Mutating a minibinder against an Ectobacillus DUF3231 protein

The target was a DUF3231 family protein from Ectobacillus, possibly a single domain of it.

Target sequence: MLPIETDYIDSKKYLSGSNPFSNPRPLNAIEISHLYMNIQTNYIGAKLATSFAQTSQTLRVQEYMLQGKELSNKHVKIFSSALVDNDTIVPGSPDVCITYSTTSIFSDKLMMFHMSFLGAAGIGNYETAAAASQRNDLVLSYERLSLEIAKYAKDDAYLMLQNNWLEQPPGTKDKDKLAKEKE

Starting binder: MTVQEARDRVSRMNDEEAIDFIFYLFKQAREARERAREGGEPNEDGLTPQEYAELISAAAQQFLLQLLRRNLQ

In silico complex, binder last:
Amino acid sequence: MLPIETDYIDSKKYLSGSNPFSNPRPLNAIEISHLYMNIQTNYIGAKLATSFAQTSQTLRVQEYMLQGKELSNKHVKIFSSALVDNDTIVPGSPDVCITYSTTSIFSDKLMMFHMSFLGAAGIGNYETAAAASQRNDLVLSYERLSLEIAKYAKDDAYLMLQNNWLEQPPGTKDKDKLAKEKE
Amino acid sequence: MTVQEARDRVSRMNDEEAIDFIFYLFKQAREARERAREGGEPNEDGLTPQEYAELISAAAQQFLLQLLRRNLQ
Repeated sequence: MLPIETDYIDSKKYLSGSNPFSNPRPLNAIEISHLYMNIQTNYIGAKLATSFAQTSQTLRVQEYMLQGKELSNKHVKIFSSALVDNDTIVPGSPDVCITYSTTSIFSDKLMMFHMSFLGAAGIGNYETAAAASQRNDLVLSYERLSLEIAKYAKDDAYLMLQNNWLEQPPGTKDKDKLAKEKE
Repeated sequence: MTVQEARDRVSRMNDEEAIDFIFYLFKQAREARERAREGGEPNEDGLTPQEYAELISAAAQQFLLQLLRRNLQ
């Protein structure tokens, strides 16, 4: 077995389209950094969504939080797999007891606001990571997963609208109602 | 559509229309990124598909955060 043949076979296999979306090179430092950051933010998101599901006041918000937990865990698995395939140490779940200690006092409205902020930040983080990535598989993954976050965030916004948690300025309908009642 | 045109339009929308429009802008940004990978030409304003995607996505994120923040004050 010759080192040159092994190198050629490995390069050829990587470039031959056995993974048509892969870039043939290992992850660079910028790509690793974005994967680490996005894993950590999704771990935090999953822990927060889990706690919100345990403490939410309505079934509808609880179901939404369980969906967020599953979404975050899915994204952790996908990003972690990219690091494993690169023989890079995957960050574990942060030792974060902070998230568990505070959510029992959150209203459903405040829970939904937090998930909305996480969703908006997640879309931005994935788009930044995609733009910074040179491997085609990472770019496609970030873009696909950003759509999943966008769908989740859109559902958040509609749930808040349905519960009248988005009234700013106090809705036009609310002003008309108050005018008729002559405060 | 330009970012300023999008801002002008969203300012006249009710909340339901704004939600739909914001997420339409996110979709437009994603489609533009796909065109960028395929080597798309600059638009009529001289923006490459990648530049357009970045501007529209940033605008959509800002509009969403503004919509959400109104209920924190």

All structures and effects on binding described here were computed, not measured.

The first step mutated the binder's Tyr24 to Asp, Phe26 to Trp and Leu64 to Phe. Tyr24 had no steady contact, Phe26 lay against the target's Ile123, and Leu64 grazed its Ala120 (residues numbered above 100 are always the target's). The predicted call was far better, and this became the running best. Asp24 stayed clear, Trp26 kept Ile123, and Phe64 settled on Ser116 and Ala120. Elsewhere, Gln61 gained a hydrogen bond to the Ala120 backbone and Arg33 a salt bridge to Glu143. The phenyl ring plausibly filled space above small target side chains, though no mutation was tested alone.

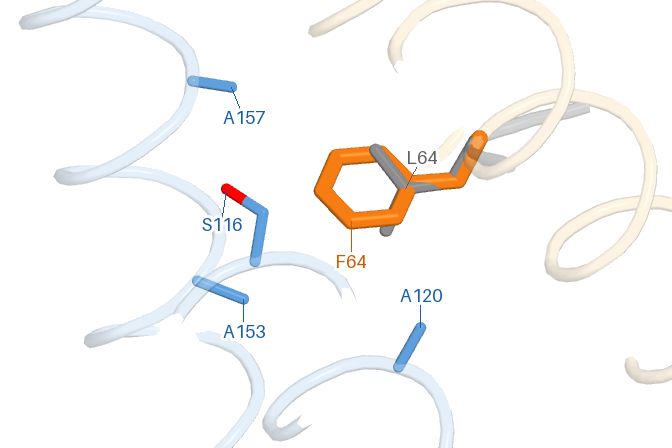
Leu64 to Phe near Ser116, Ala120, Ala153 and Ala157, with the old side chain gray, the new one orange and target residues blue. Throughout, dashed lines are the polar contacts of just the one model drawn; some don't hold up in repeat predictions, and the text doesn't count them.

The second step changed Asp15 to Ala and Glu16 to Lys. Asp15 had brushed Leu161, Leu166 and Gln168, while Glu16 rested on Tyr158 and Leu161. The pair was predicted to be strongly affinity-reducing. The binder could no longer be placed reliably, leaving no contacts to explain why.

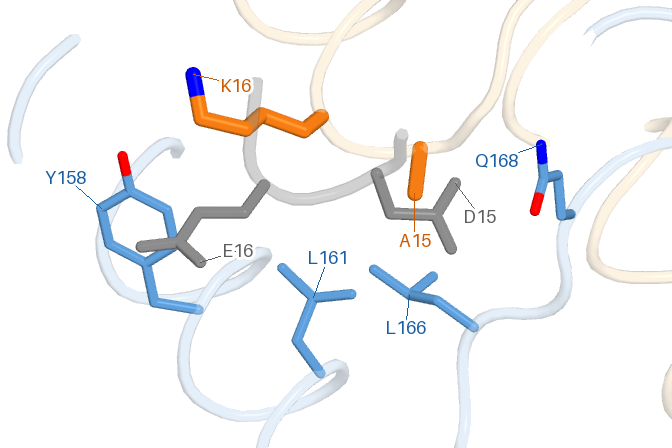
Asp15 to Ala and Glu16 to Lys, with the target's Tyr158, Leu161, Leu166 and Gln168.

Next came Glu16 to Leu, Phe23 to Leu and Asn71 to Met. Glu16 met Tyr158 and Leu161, and Phe23 covered Ala150, Ala153 and Lys154. Asn71 lay by Phe113, hydrogen-bonding to the loop backbone at Trp165 and Glu167. The binder was expected to bind much less readily, and its position became uncertain. Losing both an aromatic face and an amide's hydrogen bonds may have been responsible.

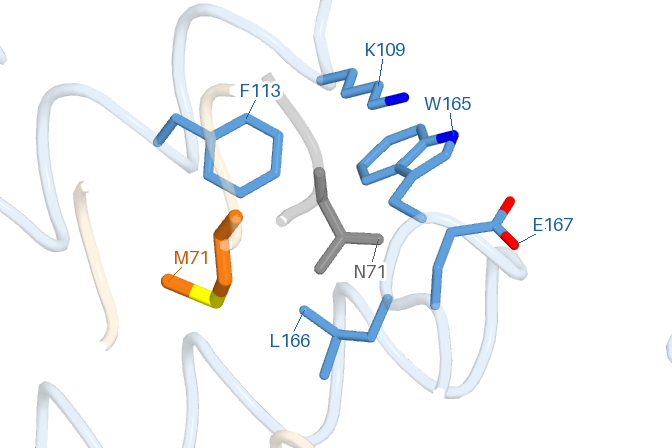
Asn71 to Met, with the target's Lys109, Phe113, Trp165, Leu166 and Glu167.

The fourth step took Phe23 to Arg and Arg30 to Gln, replacing the ring over Ala150, Ala153 and Lys154 and the long side chain against Leu147. The prediction came out far worse, with no dependable arrangement of the complex. Arginine probably suited the alanine patch poorly, bringing a positive charge near Lys154, although the shorter Gln30 could also have cost something.

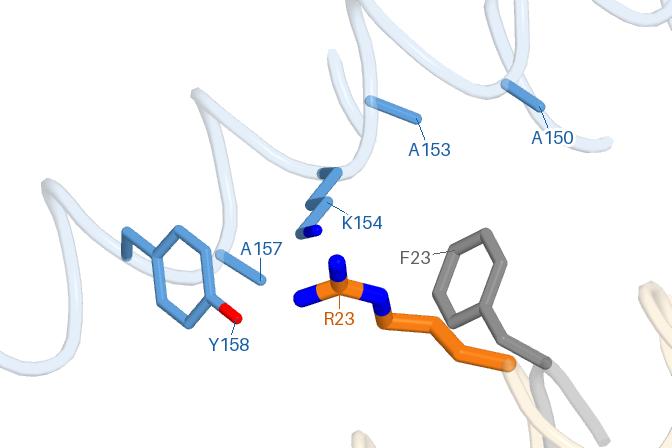
Phe23 to Arg, with the target's Ala150, Ala153, Lys154, Ala157 and Tyr158.

The fifth step combined Ile19 to Tyr, Phe23 to Tyr and Gln61 to Leu. Ile19 sat against Ala157, Tyr158 and Leu161, Phe23 on its alanine patch, and Gln61 bonded to the Ala120 backbone. Modelled affinity fell sharply, and no trustworthy complex emerged. The tyrosines may have crowded the target helix, and leucine could not supply glutamine's hydrogen bond.

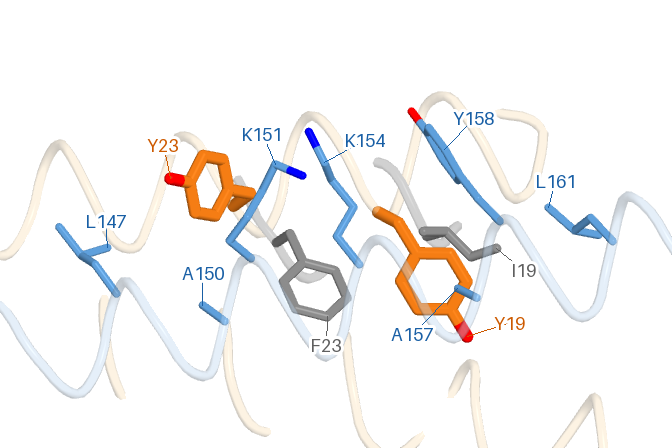
Phe23 to Tyr and Ile19 to Tyr, with target residues including Ala150, Lys154, Ala157 and Tyr158.

In the sixth step, Arg33 went to Lys and Leu67 to Met. Arg33 had formed salt bridges with Glu127 and Glu143, whereas Leu67 had no lasting contact. The binder was predicted to engage far less readily and could not be docked with confidence. I suspect Lys33, which keeps the charge but lacks arginine's reach and broad guanidinium group, though Met67 cannot be excluded.

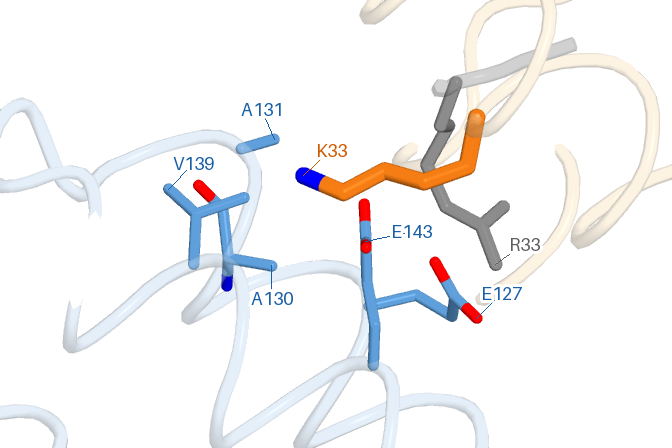
Arg33 to Lys, with the target's Glu127, Ala130, Ala131, Val139 and Glu143.

The seventh step joined Ile19 to Phe with Arg33 to Lys and Gln61 to Leu. These residues had served the Ala157, Tyr158 and Leu161 patch, the glutamate pair and the Ala120 backbone, respectively. The computed call was far worse, without a credible binding mode. Added bulk at 19 or weakened polar contacts could each account for it.

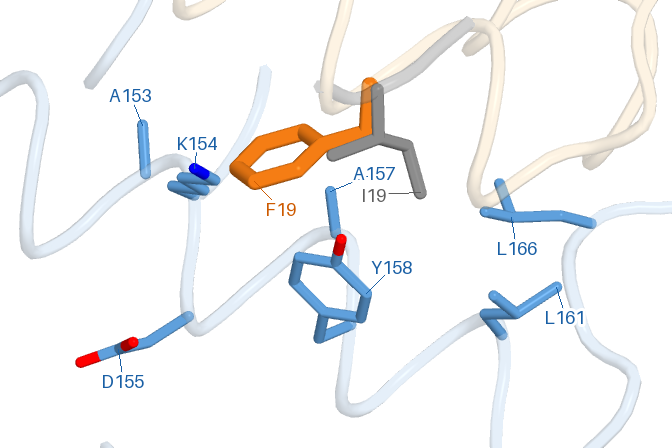
Ile19 to Phe laid onto the earlier design's pose, with target residues including Lys154, Ala157, Tyr158 and Leu161.

The eighth step changed Asn71 to Met and Leu72 to Phe. Asn71 had bonded to the Trp165 and Glu167 backbone, and Leu72 leaned on Phe113 and Phe117. The predicted effect was strongly affinity-reducing. Met71 moved to Met160 and Leu161, abandoning the loop, while Phe72 lost Phe117 and met Lys109, Leu110 and Phe113. The new hydrophobic contacts apparently did not repay the lost ones.

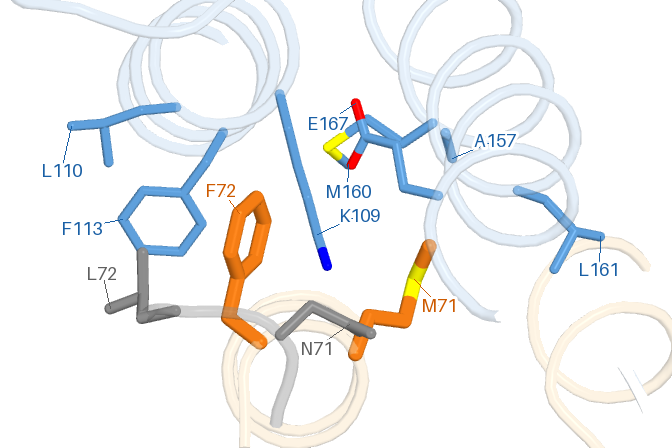
Asn71 to Met and Leu72 to Phe, with target residues including Lys109, Leu110, Phe113, Met160 and Leu161.

The ninth step tried Ile19 to Tyr and Phe23 to Trp, enlarging neighbours that together covered the target helix from Ala150 to Leu161. The binder was expected to bind far less readily, and its placement was unresolved. These closely facing helices probably lacked room for the larger rings.

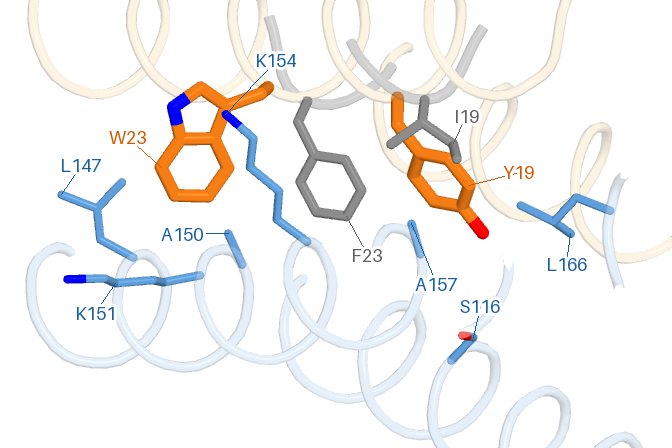
Ile19 to Tyr and Phe23 to Trp, with target residues including Leu147, Ala150, Lys154 and Ala157.

The tenth step paired Ala6 to Leu with Asp15 to Ala. Ala6 had no steady contact, and Asp15 only skimmed Leu161, Leu166 and Gln168. The predicted call was better, making this the running best. Leu6 stayed off the target, Ala15 lightly touched Leu161 and Pro169, and the binder's Arg70 lost its contact with Pro169. The contacts did not explain the gain, but Ala15, also present in the second step, was evidently tolerable here.

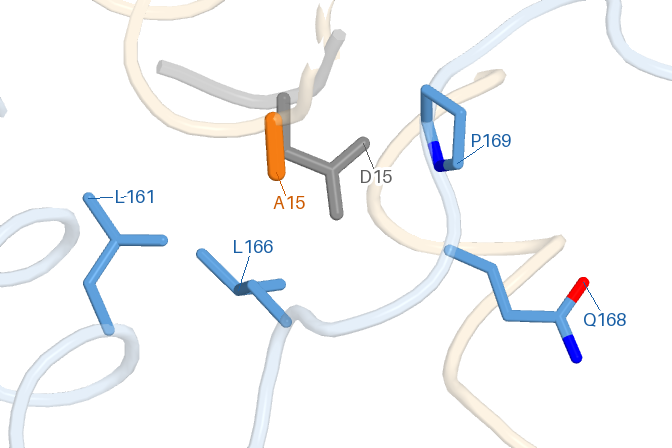
Asp15 to Ala, with the target's Leu161, Leu166, Gln168 and Pro169.

The eleventh step made Ile19 to Val and Lys27 to Asp. Ile19 touched Ala157, Tyr158 and Leu161, while Lys27 had no regular partner. The pair was predicted to be affinity-enhancing and was carried forward. Val19 kept Ala157 and Leu161, and Asp27 remained free. The binder's Val10 and Met13 gained backbone hydrogen bonds to Gln168, and Ala15 met Glu167, although Asp20 lost its salt bridge to Lys154 and Arg33 its bridge to Glu143. The smaller valine may have let the binder settle against the loop, but Asp27 could share the credit.

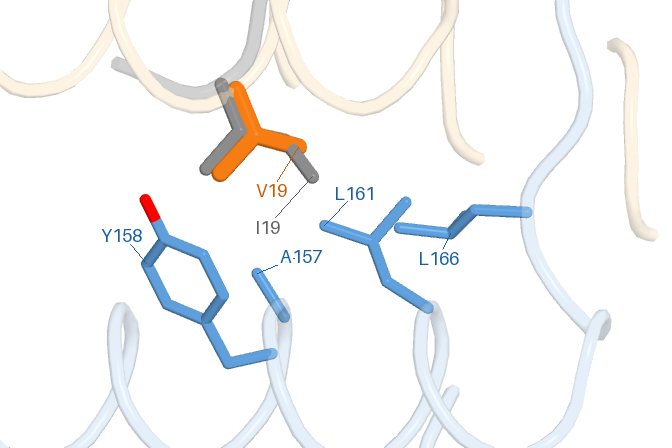
Ile19 to Val, with the target's Ala157, Tyr158, Leu161 and Leu166.

The twelfth step brought Phe64 to Tyr and Asn71 to Asp. Phe64 rested on Ser116, Ala120 and Ala157, and Asn71 bonded to the Glu167 backbone. The binder was modelled as binding less readily. Tyr64 hydrogen-bonded to Ser116 but left Ala120. Asp71 kept the backbone bond while placing a negative charge near Glu167, and the binder's bonds to Gln168 disappeared. Repulsion may have unsettled the loop, though Tyr64 might also have contributed.

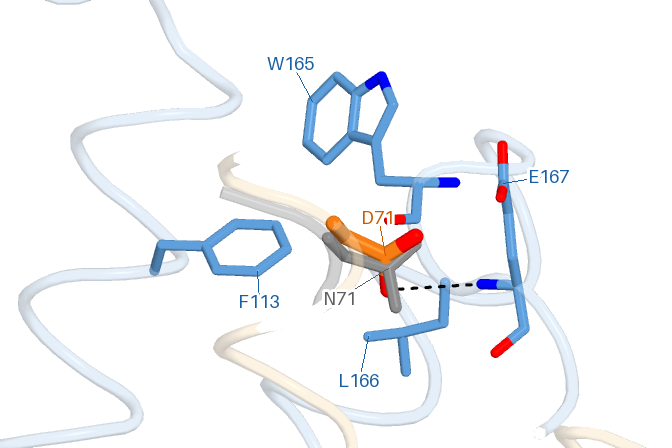
Asn71 to Asp, with the target's Phe113, Trp165, Leu166 and Glu167.

The thirteenth step reverted Trp26 to Phe and Asp27 to Lys, and added Gln61 to Glu. Trp26 lay on Ile123, Asp27 had no steady contact, and Gln61 bonded to the Ala120 backbone. The prediction was worse. Phe26 retained Ile123 and Lys27 found no partner, while Glu61 merely grazed Ala120 and Gly124. Glutamate cannot normally donate a hydrogen bond to a backbone carbonyl, a likely cost, though the reversions were not separated from it.

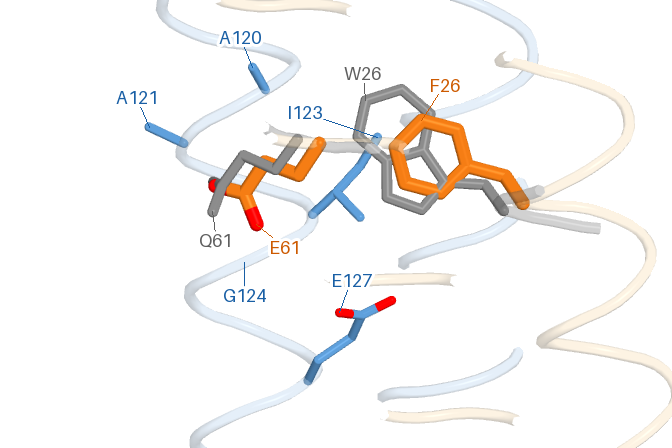
Gln61 to Glu and Trp26 to Phe, with the target's Ala120, Ala121, Ile123, Gly124 and Glu127.

The fourteenth step changed Glu16, against Leu161, to Lys, and Leu65, against Phe117 and Ala120, to Thr. The pair was predicted to be about affinity-neutral and was not kept. Lys16 still met Leu161, Thr65 only brushed Phe117, and Gln61 gained packing against Ala120. Either charge seemed acceptable at 16 in this background, perhaps because the side chain's aliphatic stem made the contact, so the second step remained unexplained.

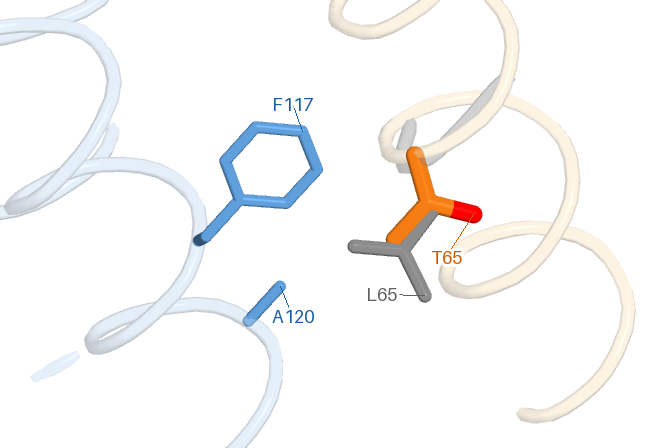
Leu65 to Thr, with the target's Phe117 and Ala120.

The fifteenth step took Arg12 to Ser and Met13 to Ser. Arg12 had glanced off Lys173, and Met13 made a backbone hydrogen bond to Gln168. The binder was expected to bind much as before, and the running best stood. Ser12 had no steady contact, Ser13 preserved the bond, and Arg33 regained its bridge to Glu143. A main-chain bond presumably needed little from the side chain.

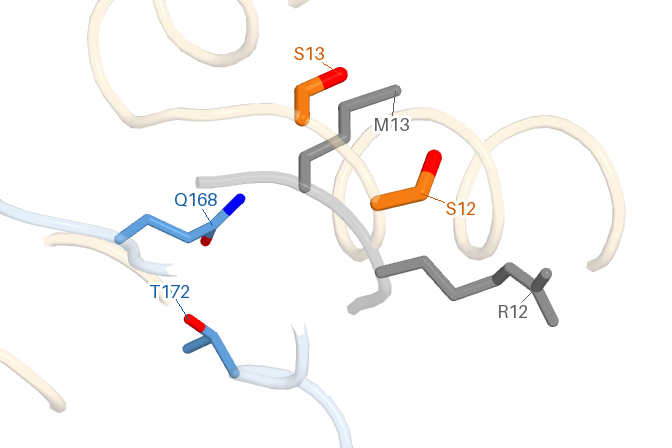
Met13 to Ser and Arg12 to Ser, with the target's Gln168 and Thr172.

The sixteenth step combined Arg33 to Lys, Leu65 to Phe and Leu68 to Tyr. Arg33 lay against Glu127 and Glu143, Leu65 against Phe117 and Ala120, and Leu68 against Phe113, Ser116 and Phe117. The computed call was far worse. Lys33 kept the Glu127 salt bridge but lost Glu143, and Phe65 held the same partners. Tyr68 additionally reached Ala157, Met160 and Leu166 and hydrogen-bonded to Asp156. The extra contacts could have concealed crowding, or the lysine may have outweighed them.

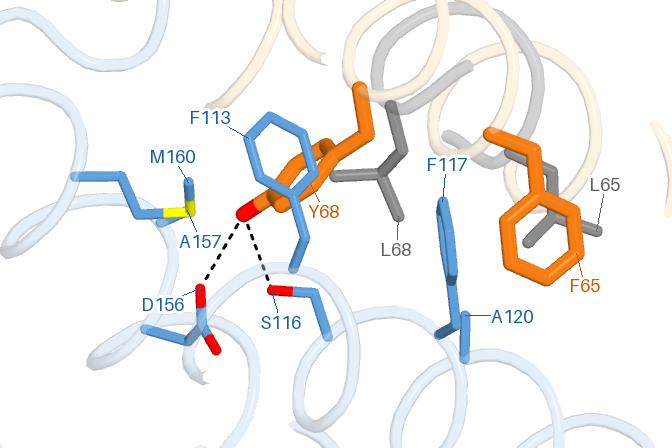
Leu68 to Tyr and Leu65 to Phe, with target residues including Phe113, Phe117, Ala120, Asp156 and Met160.

The seventeenth step made Glu16 to Ala and Asn71 to His. Glu16 touched Leu161, while Asn71 met Phe113, Leu166 and Glu167 and bonded to the Glu167 backbone. Predicted affinity dropped steeply. Both replacements kept their neighbours, but His71 made no backbone bond and Val10 lost its bond to Gln168. A poorer hold on the loop seemed the likeliest cause, although Ala16 was not tested separately.

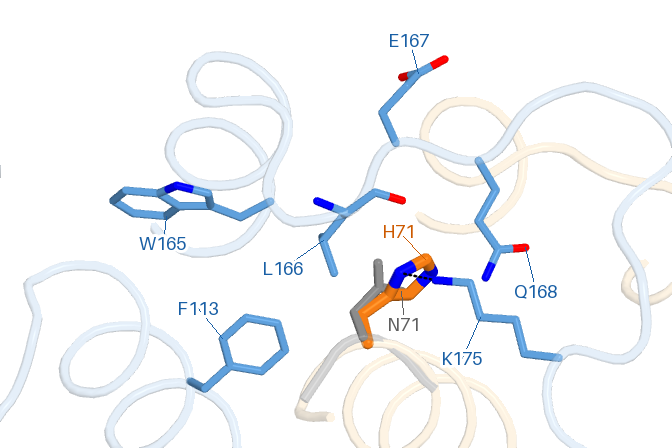
Asn71 to His, with target residues including Phe113, Trp165, Leu166, Glu167 and Gln168.

The best design overall came from the eleventh step and was predicted to bind far better than the start, with a confidently modelled interface. It carried Ala6 to Leu, Asp15 to Ala, Ile19 to Val, Tyr24 to Asp, Phe26 to Trp, Lys27 to Asp and Leu64 to Phe.

Final binder: MTVQELRDRVSRMNAEEAVDFIFDLWDQAREARERAREGGEPNEDGLTPQEYAELISAAAQQFFLQLLRRNLQ

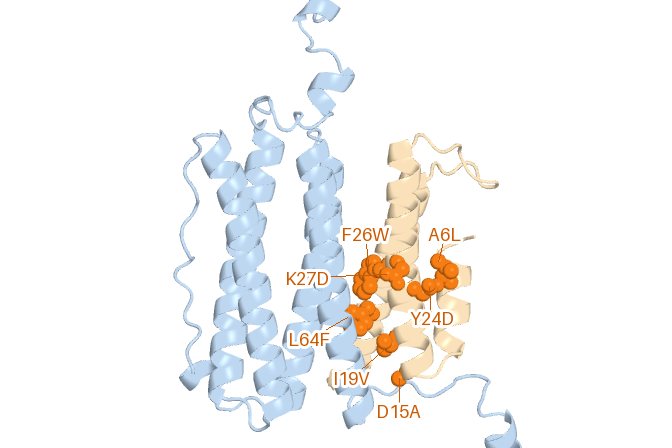
The whole final complex, with the target pale blue, the binder pale orange and side chains that differ from the start as orange spheres.

For this target, the predictions favor closely fitted hydrophobic side chains on the binder: a small branched residue at 19 against Ala157 and Leu161, Phe23 over Ala150 and Ala153, Trp26 on Ile123, Phe64 over Ser116 and Ala120, and leucines at 68 and 72 against Phe113 and Phe117. Around these they favor arginines at 33 and 37 facing Glu127 and Glu143, and neutral amides at 61 and 71 to bond with the target's backbone. Positions 12, 13, 16 and 65 looked more forgiving in the final background. They disfavor aromatics at 19, lysine at 33, acids at 61 or 71, and the replacements tried for Phe23 and Asn71. Because every step combined mutations, these preferences remain inferences, strongest where several variants agreed.